Shaping a nanobody against a Pseudomonas DUF7079 protein

How does a binder grip a surface that is both oily and charged? This site, on a DUF7079 domain-containing protein from Pseudomonas, mixes tryptophans and aliphatic side chains with acidic and basic ones across helices and loops. Covering the oily groups pays, but a charge stripped of its water needs a new partner.

The target sequence: MTNYPPLSPEDKTKIRCALADAFVDTAVDYAYIARQIQGYDIALVEDIFFSEVTAVCHWNAQTPIPPIWTGFDDEWLEAEIEETLRARRESWLKRNIDKLLVVWWRFRFKSFWLEIKNTALD

The starting nanobody: QVQLQESGGGLVQPGGSLRLSCAASGFTSDQYIDSWVRQAPGEGREWVSSISSSTGKTYYADSVKGRFTIARDNVKNTLYLLMDSLKSDDTAVYYCARVDFYFGLFSWGQGTQVTVSS

Modelled complex:
């Protein structure tokens, strides 16, 4: 059991934005990401990574063209994540499809997460 | 899958204006990003502008800020790029692209030529 305080909206945004940097097409600054997530429950951060951030950012790592964005706009990221969470709350079908997709994303992007986690644990 | 078709390219003088259109048809989710990307002769592809389907926010490369405007007509399912104050280095083939960002599906148009020349 952890003694971490509940995430403030500001902390949630900070974690989401830091984690999104793992999906840029340029060199990823894992040390920066690791510094931004320090002090938070790593299991909670992992869930945010796969269930929220990966859902809206993975496309950038999968496109065969030059990167559209070298970083993600914070307002775009937050709005898209919140829309995704709303859709999951309002639709049983969306919620269950997303559970399957998160299982797939945990497999597909495991190495992205391990780089973050291992850097943060150093 | 979505099909994209650009139109509206042509020859224009420096300082002139042009409107590009991209008609979308076929199936897509409601979670996508539409983009304009250009490729000048002998160069790589350069991102120009994007618009989010869900938030409506627009994004521009620094090279076109203040001169280009991206817009979307959801009734016609058509993406626009309004180009003002055109310069010779805007000469390129302009492509529209759609990324269904939730499933990671990607579609290109075939491109439309824009030539800025005196």
């Amino acid at each position: 059991m952890t003694n971490y305080p509940p995430l403030s909206p500001e902390d949630k945004t900070k974690i989401r934005c830091a984690l999104a940097d793992a999906f840029v097409d340029t060199a990823v600054d894992y040390a920066y990401i690791a510094r931004q997530i320090q002090g938070y429950d790593i299991a909670l951060v992992e869930d945010i990574f796969f269930s929220e951030v990966t859902a809206v950012c993975h496309w950038n790592a999968q496109t065969p063209i030059p990167p559209i964005w070298t970083g993600f706009d914070d307002e775009w990221l937050e709005a898209e994540i919140e829309e995704t969470l709303r859709a999951r709350r309002e639709s049983w079908l969306k919620r269950n499809i997303d559970k399957l997709l998160v299982v797939w994303w945990r497999f597909r992007f495991k190495s992205f997460w391990l780089e973050i986690k291992n850097t943060a644990l150093d | 899958q979505v099909q994209l078709q650009e139109s509206g390219g042509g020859l224009v003088q420096p300082g002139g204006s042009l409107r590009l259109s991209c008609a979308a048809s076929g199936f897509t989710s409601d979670q996508y990003i539409d983009s304009w990307v250009r490729q000048a002769p002998g160069e790589g592809r350069e991102w120009v502008s994007s618009i989010s389907s869900s938030t409506g926010k627009t994004y521009y490369a620094d090279s076109v800020k203040g001169r280009f405007t991206i817009a979307r007509d959801n009734v016609k399912n058509t993406l626009y790029l309004l180009m003002d104050s055109l310069k010779s280095d805007d000469t390129a083939v302009y492509y529209c692209a759609r990324v269904d960002f939730y499933f990671g599906l990607f579609s290109w148009g075939q491109g439309t030529q824009v030539t800025v020349s005196s």

Every structure here is a computed model, and every binding outcome is a prediction rather than a measurement. Numbering runs sequentially along each chain, not by an antibody scheme.

Q: Do Q31R in CDR1 and K57R in CDR2, made together, weaken or strengthen predicted binding?

A: They strengthen it. The binder's Gln31 hydrogen-bonds to target Lys94. Arg31 instead forms a salt bridge with target Glu80 and hydrogen-bonds to its backbone and to Thr84, although it lies near the like charge of Lys94. Binder Arg57 keeps the lysine's salt bridge to target Glu75 but loses the one to Asp73. The pairing with Glu80 plausibly helps, though this step cannot divide the credit. Both replacements carry forward.

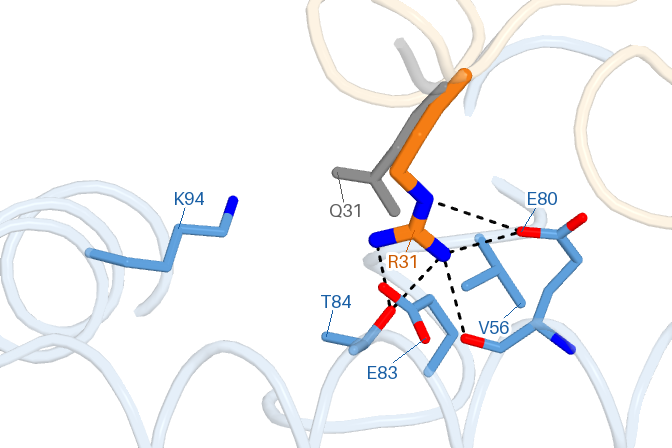
Q31R beside target Glu80, Thr84 and Lys94, with the old side chain gray, the new one orange and target residues blue. Here and below, any dashes link polar atoms that lie close in one sampled model; the text follows the consensus of the predictions, so the two can differ.

Q: The variant with F106L in CDR3 and the best design so far are predicted to bind about equally. True or false?

A: False; the variant is predicted to bind worse. Leucine lies against target Pro64 and Ile65, as phenylalanine does. Elsewhere, despite some new CDR2 contacts, binder Ile33 parts from target Trp69 and Trp76. A smaller, branched side chain may cover this target loop less well than a flat ring. Phe106 stays.

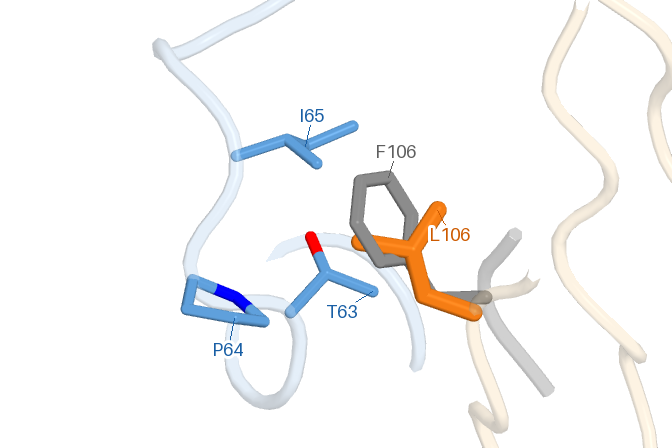
F106L beside target Thr63, Pro64 and Ile65.

Q: I'm tempted to drop R31N. Would that mean missing a better predicted binder?

A: No, drop it; predicted binding declines sharply. The variant cannot be placed reliably on the target, so there are no new contacts to read. Asparagine is short and neutral, and presumably cannot replace the salt bridge from binder Arg31 to target Glu80.

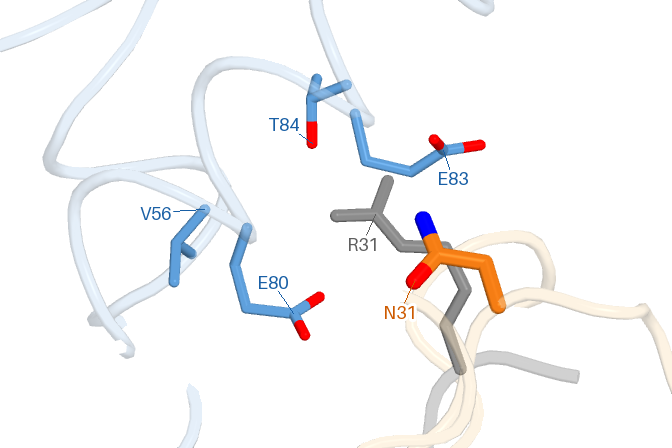
R31N with target Glu80, Glu83 and Thr84.

Q: How would you rate F106Y: better binder, worse binder, or equivalent?

A: Better, by prediction. Binder Phe106 offers only nonpolar contact with target Pro64 and Ile65. Tyr106 rests on target Thr63 and Pro64, and hydrogen-bonds to Thr63 and the backbone of Trp59. A salt bridge also appears between binder Asp30 and target Lys94. Tyrosine keeps the ring and adds a hydroxyl, which seems to suit a spot with polar partners in reach. Y106 joins the best design so far.

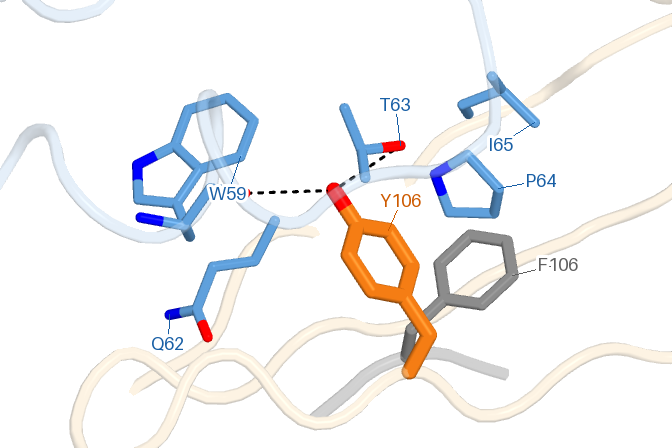
F106Y among target Trp59, Thr63, Pro64 and Ile65.

Q: With Tyr106 now in the binder, is R31N predicted to strengthen or weaken binding?

A: It is predicted to weaken it greatly, and again no dependable arrangement of the complex emerges. The gain in CDR3 apparently cannot make up for losing the arginine's bonds to target Glu80 and Thr84. Arg31 stays.

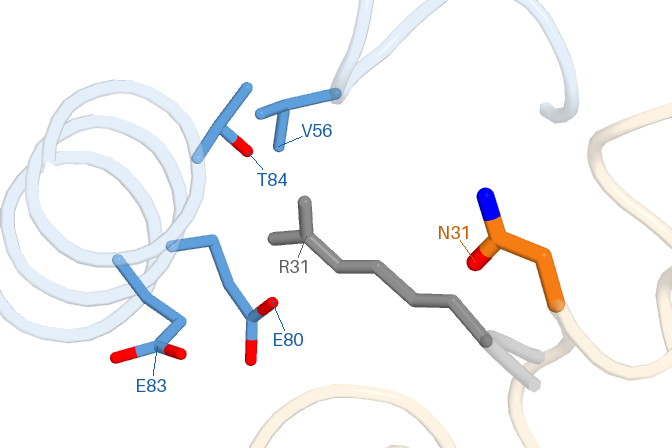
R31N near target Val56, Glu80, Glu83 and Thr84.

Q: Do S54N in CDR2 and F103E in CDR3 together weaken or strengthen predicted binding?

A: They weaken it. Binder Asn54 keeps the serine's hydrogen bond to target Glu80 and adds contact with Glu83. Binder Glu103 keeps a backbone hydrogen bond to target Gln62 but gives up the phenylalanine's contact with target Leu101. The salt bridge from binder Arg31 to Glu80 also disappears. Either loss could matter, and neither replacement is kept.

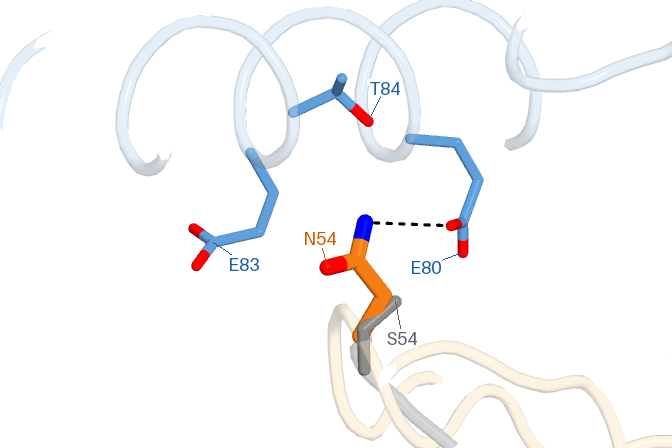
S54N beside target Glu80, Glu83 and Thr84.

Q: F101W, in CDR3, leaves predicted binding about level with the best design so far. True or false?

A: False; the variant is expected to bind far worse. Binder Phe101 nestles among target Val56, Trp76 and Glu80, with its backbone hydrogen-bonded to His58. With tryptophan, the binder's placement becomes uncertain. The double ring may be too large for this space, so Phe101 remains.

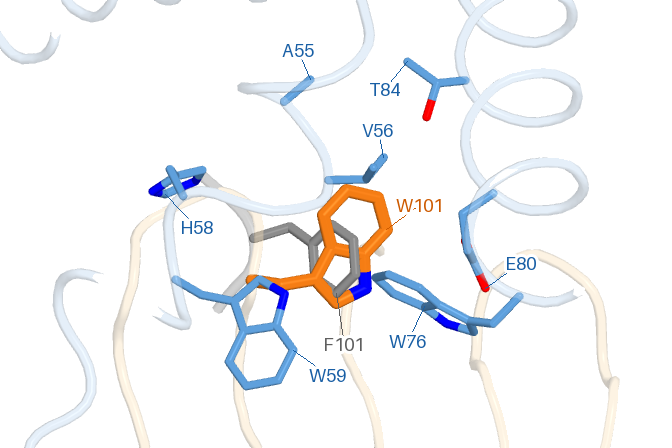
F101W among target Val56, His58, Trp59, Trp76 and Glu80.

Q: Suppose I pass over the pair R57V and F103N. Am I missing a better predicted binder?

A: No, let it go; predicted binding falls steeply. In the current model, binder Arg57 touches target Ala79, and binder Phe103 lies against target Leu101. The variant yields no trustworthy complex. It removes both a positive charge near an acidic stretch and a nonpolar ring, and we cannot tell which matters more.

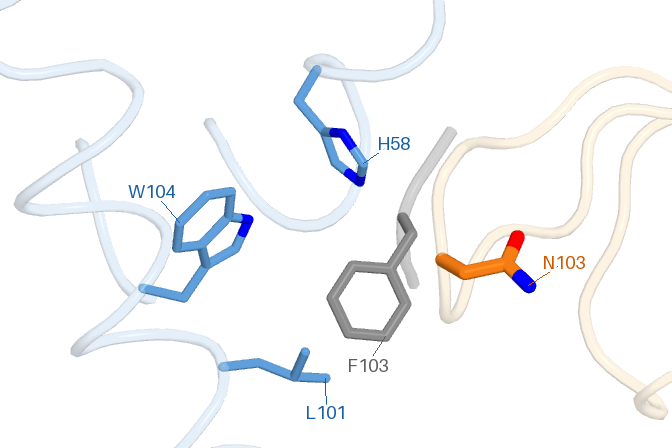
F103N, with the variant laid onto the earlier design's pose, near target His58, Leu101 and Trp104.

Q: Consider V99M in CDR3: better binder, worse binder, or equivalent?

A: Far worse, as modelled. Binder Val99 sits against target Trp59, and methionine keeps that contact while reaching Ile68. Yet binder Ile33 loses Trp59, and binder Ser54 loses its hydrogen bond to target Glu80. The longer chain may win its extra contact by unsettling the rest of the interface. Val99 is retained.

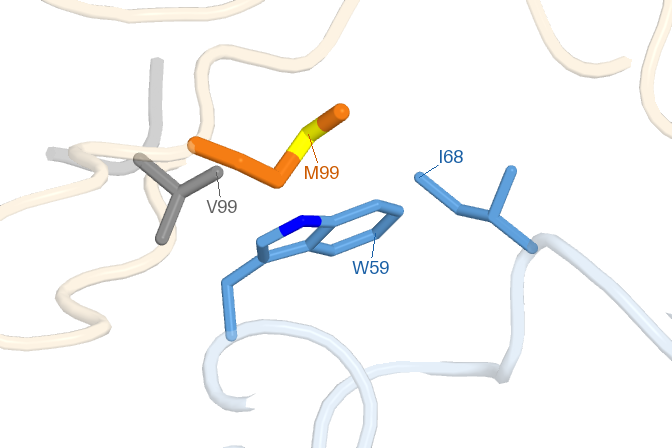
V99M beside target Trp59 and Ile68.

Q: Is G104L, also in CDR3, predicted to strengthen or weaken binding?

A: It is predicted to weaken it by a wide margin. Binder Gly104 only grazes target His58, Trp59 and Gln62. Leucine presses against target Trp59 and Leu101, but the backbone hydrogen bond from binder Phe101 to His58 is lost. Glycine may allow a close approach or a loop shape that leucine prevents, so it stays.

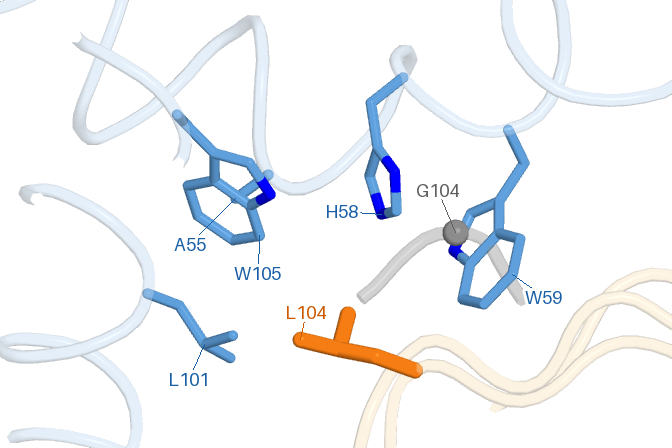
G104L, with the old binder laid onto the new pose, near target His58, Trp59 and Leu101.

Q: Does Y102W, in the same loop, weaken or strengthen predicted binding?

A: It weakens it severely, leaving no reliable model of the complex. In the best design so far, binder Tyr102 simply leans on target Leu101, which hardly explains so large a fall. In the starting model, however, it also hydrogen-bonds to target Arg88 and Asp98. Tryptophan is bulkier and lacks the hydroxyl, so it may fit this niche poorly. Tyr102 stays.

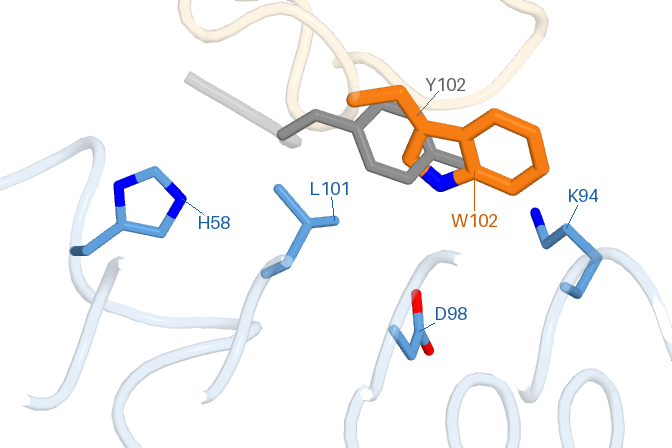
Y102W, with the variant laid onto the earlier design's pose, near target His58, Lys94, Asp98 and Leu101.

Q: A variant with both F101L and Y106W is predicted to bind about as well as the best design so far. True or false?

A: True, about equally. Binder Leu101 keeps the backbone bond to target His58 and trades contact with Val56, Trp76 and Glu80 for Trp59. Binder Trp106 loses the tyrosine's hydrogen bonds, but bonds to the backbone of target Gln62 and rests on Trp59 and Thr63. The replacements may each be neutral, or they may cancel. Neither is adopted.

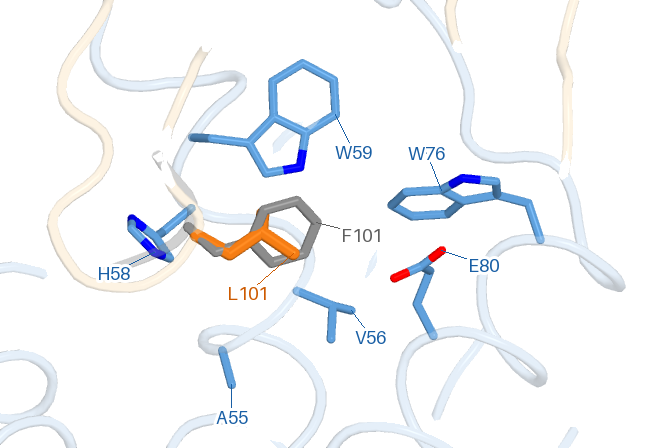
F101L among target Val56, His58, Trp59 and Trp76.

Q: I'm tempted to drop F101I. Would that mean missing a better predicted binder?

A: Yes, keep it; it is predicted to bind better. Binder Ile101 preserves contact with target Val56 and Trp76 and the backbone bond to His58, while exchanging Glu80 for Trp59. A compact, branched side chain plausibly fits these nonpolar neighbours better than the ring does, though polar contacts shift elsewhere too. Ile101 carries forward.

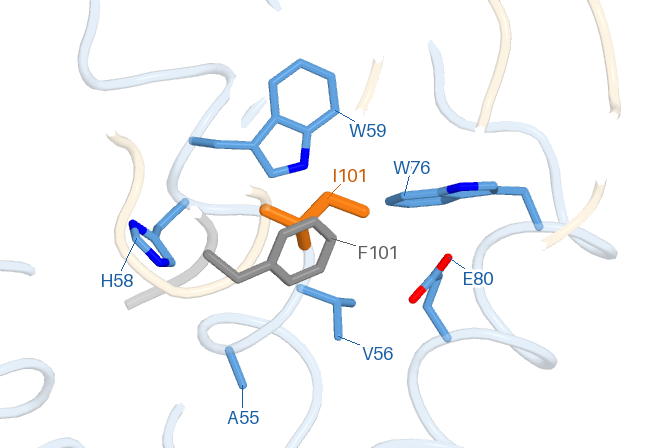
F101I among target Val56, His58, Trp59, Trp76 and Glu80.

Q: Weigh up S54Y: better binder, worse binder, or equivalent?

A: Much worse, by prediction. Binder Ser54 hydrogen-bonds to target Glu80, whereas tyrosine lies against Glu83 without that bond. The binder's Ser52 and Thr55 also lose touch with target Trp76. The ring probably carries the hydroxyl too far out and shifts CDR2. Ser54 stays.

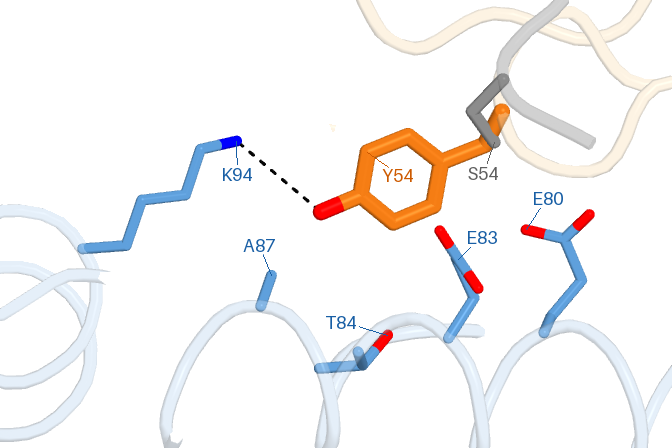
S54Y, with the old binder laid onto the new pose, near target Glu80, Glu83 and Thr84.

Q: Are R57Y and I101L together predicted to strengthen or weaken binding?

A: They are predicted to weaken it greatly. In the best design so far, binder Arg57 forms salt bridges with target Asp73 and Glu75, while neutral tyrosine retains only the contact with Trp76. Binder Leu101 keeps target His58 and Trp59 but loses Val56 and Trp76. Lost charge pairing and a looser nonpolar fit could both contribute. The pair is set aside.

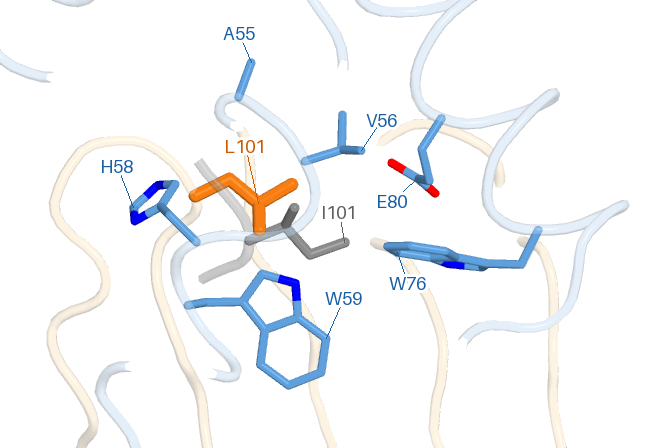
I101L among target Val56, His58, Trp59 and Trp76.

Q: Do I33L in CDR1 and Y106T together weaken or strengthen predicted binding?

A: They weaken it sharply. Binder Leu33 still meets target Trp59 and Trp69 but no longer reaches Trp76. Binder Thr106 scarcely brushes target Thr63 and lacks the tyrosine's bond to the Trp59 backbone. Its hydroxyl probably sits on too short a stalk, though the two effects cannot be separated. Neither replacement is kept.

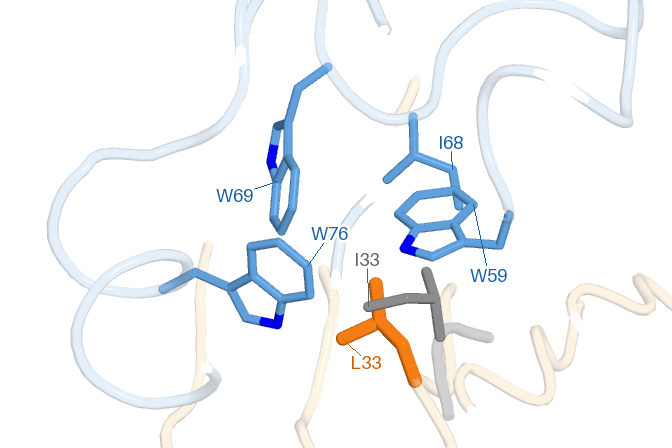
I33L beside target Trp59, Ile68, Trp69 and Trp76.

The best design overall carries Q31R, K57R, F101I and F106Y. It is predicted to bind far better than the starting nanobody, and its interface is modelled with confidence.

Its sequence: QVQLQESGGGLVQPGGSLRLSCAASGFTSDRYIDSWVRQAPGEGREWVSSISSSTGRTYYADSVKGRFTIARDNVKNTLYLLMDSLKSDDTAVYYCARVDIYFGLYSWGQGTQVTVSS

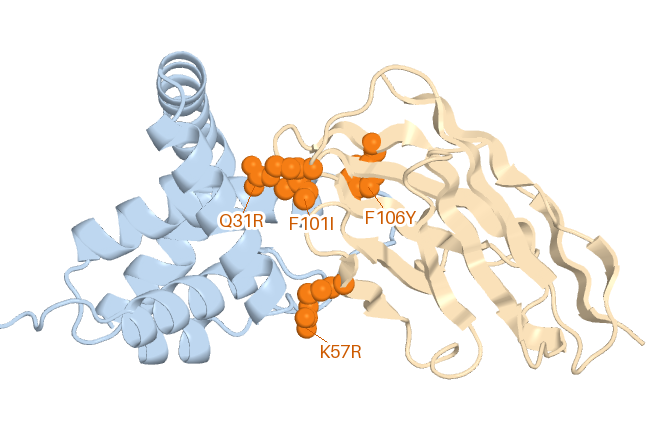
The whole final complex, with the target pale blue, the binder pale orange and the side chains that differ from the start as orange spheres.

So what does this target want? Along its acidic stretch, the predictions favor long, positive side chains: binder Arg31 at target Glu80, and binder Arg57 at target Asp73 and Glu75, although position 57 is never changed alone. Around target Trp59 and Trp76, they favor the binder's compact, branched Val99 and Ile101, with Ile33 alongside. They also favor tyrosine at binder positions 102 and 106, where a ring can rest on the surface and a hydroxyl can find polar partners.

The predictions disfavor a short, neutral residue at binder position 31, loss of the ring at 106 and, on the evidence of paired replacements only, a polar substitute for Phe103. They also warn against extra bulk at binder positions 54, 99, 101, 102 and 104. A larger side chain there may reach something new, but it can cost the hydrogen bonds and close fit already in place.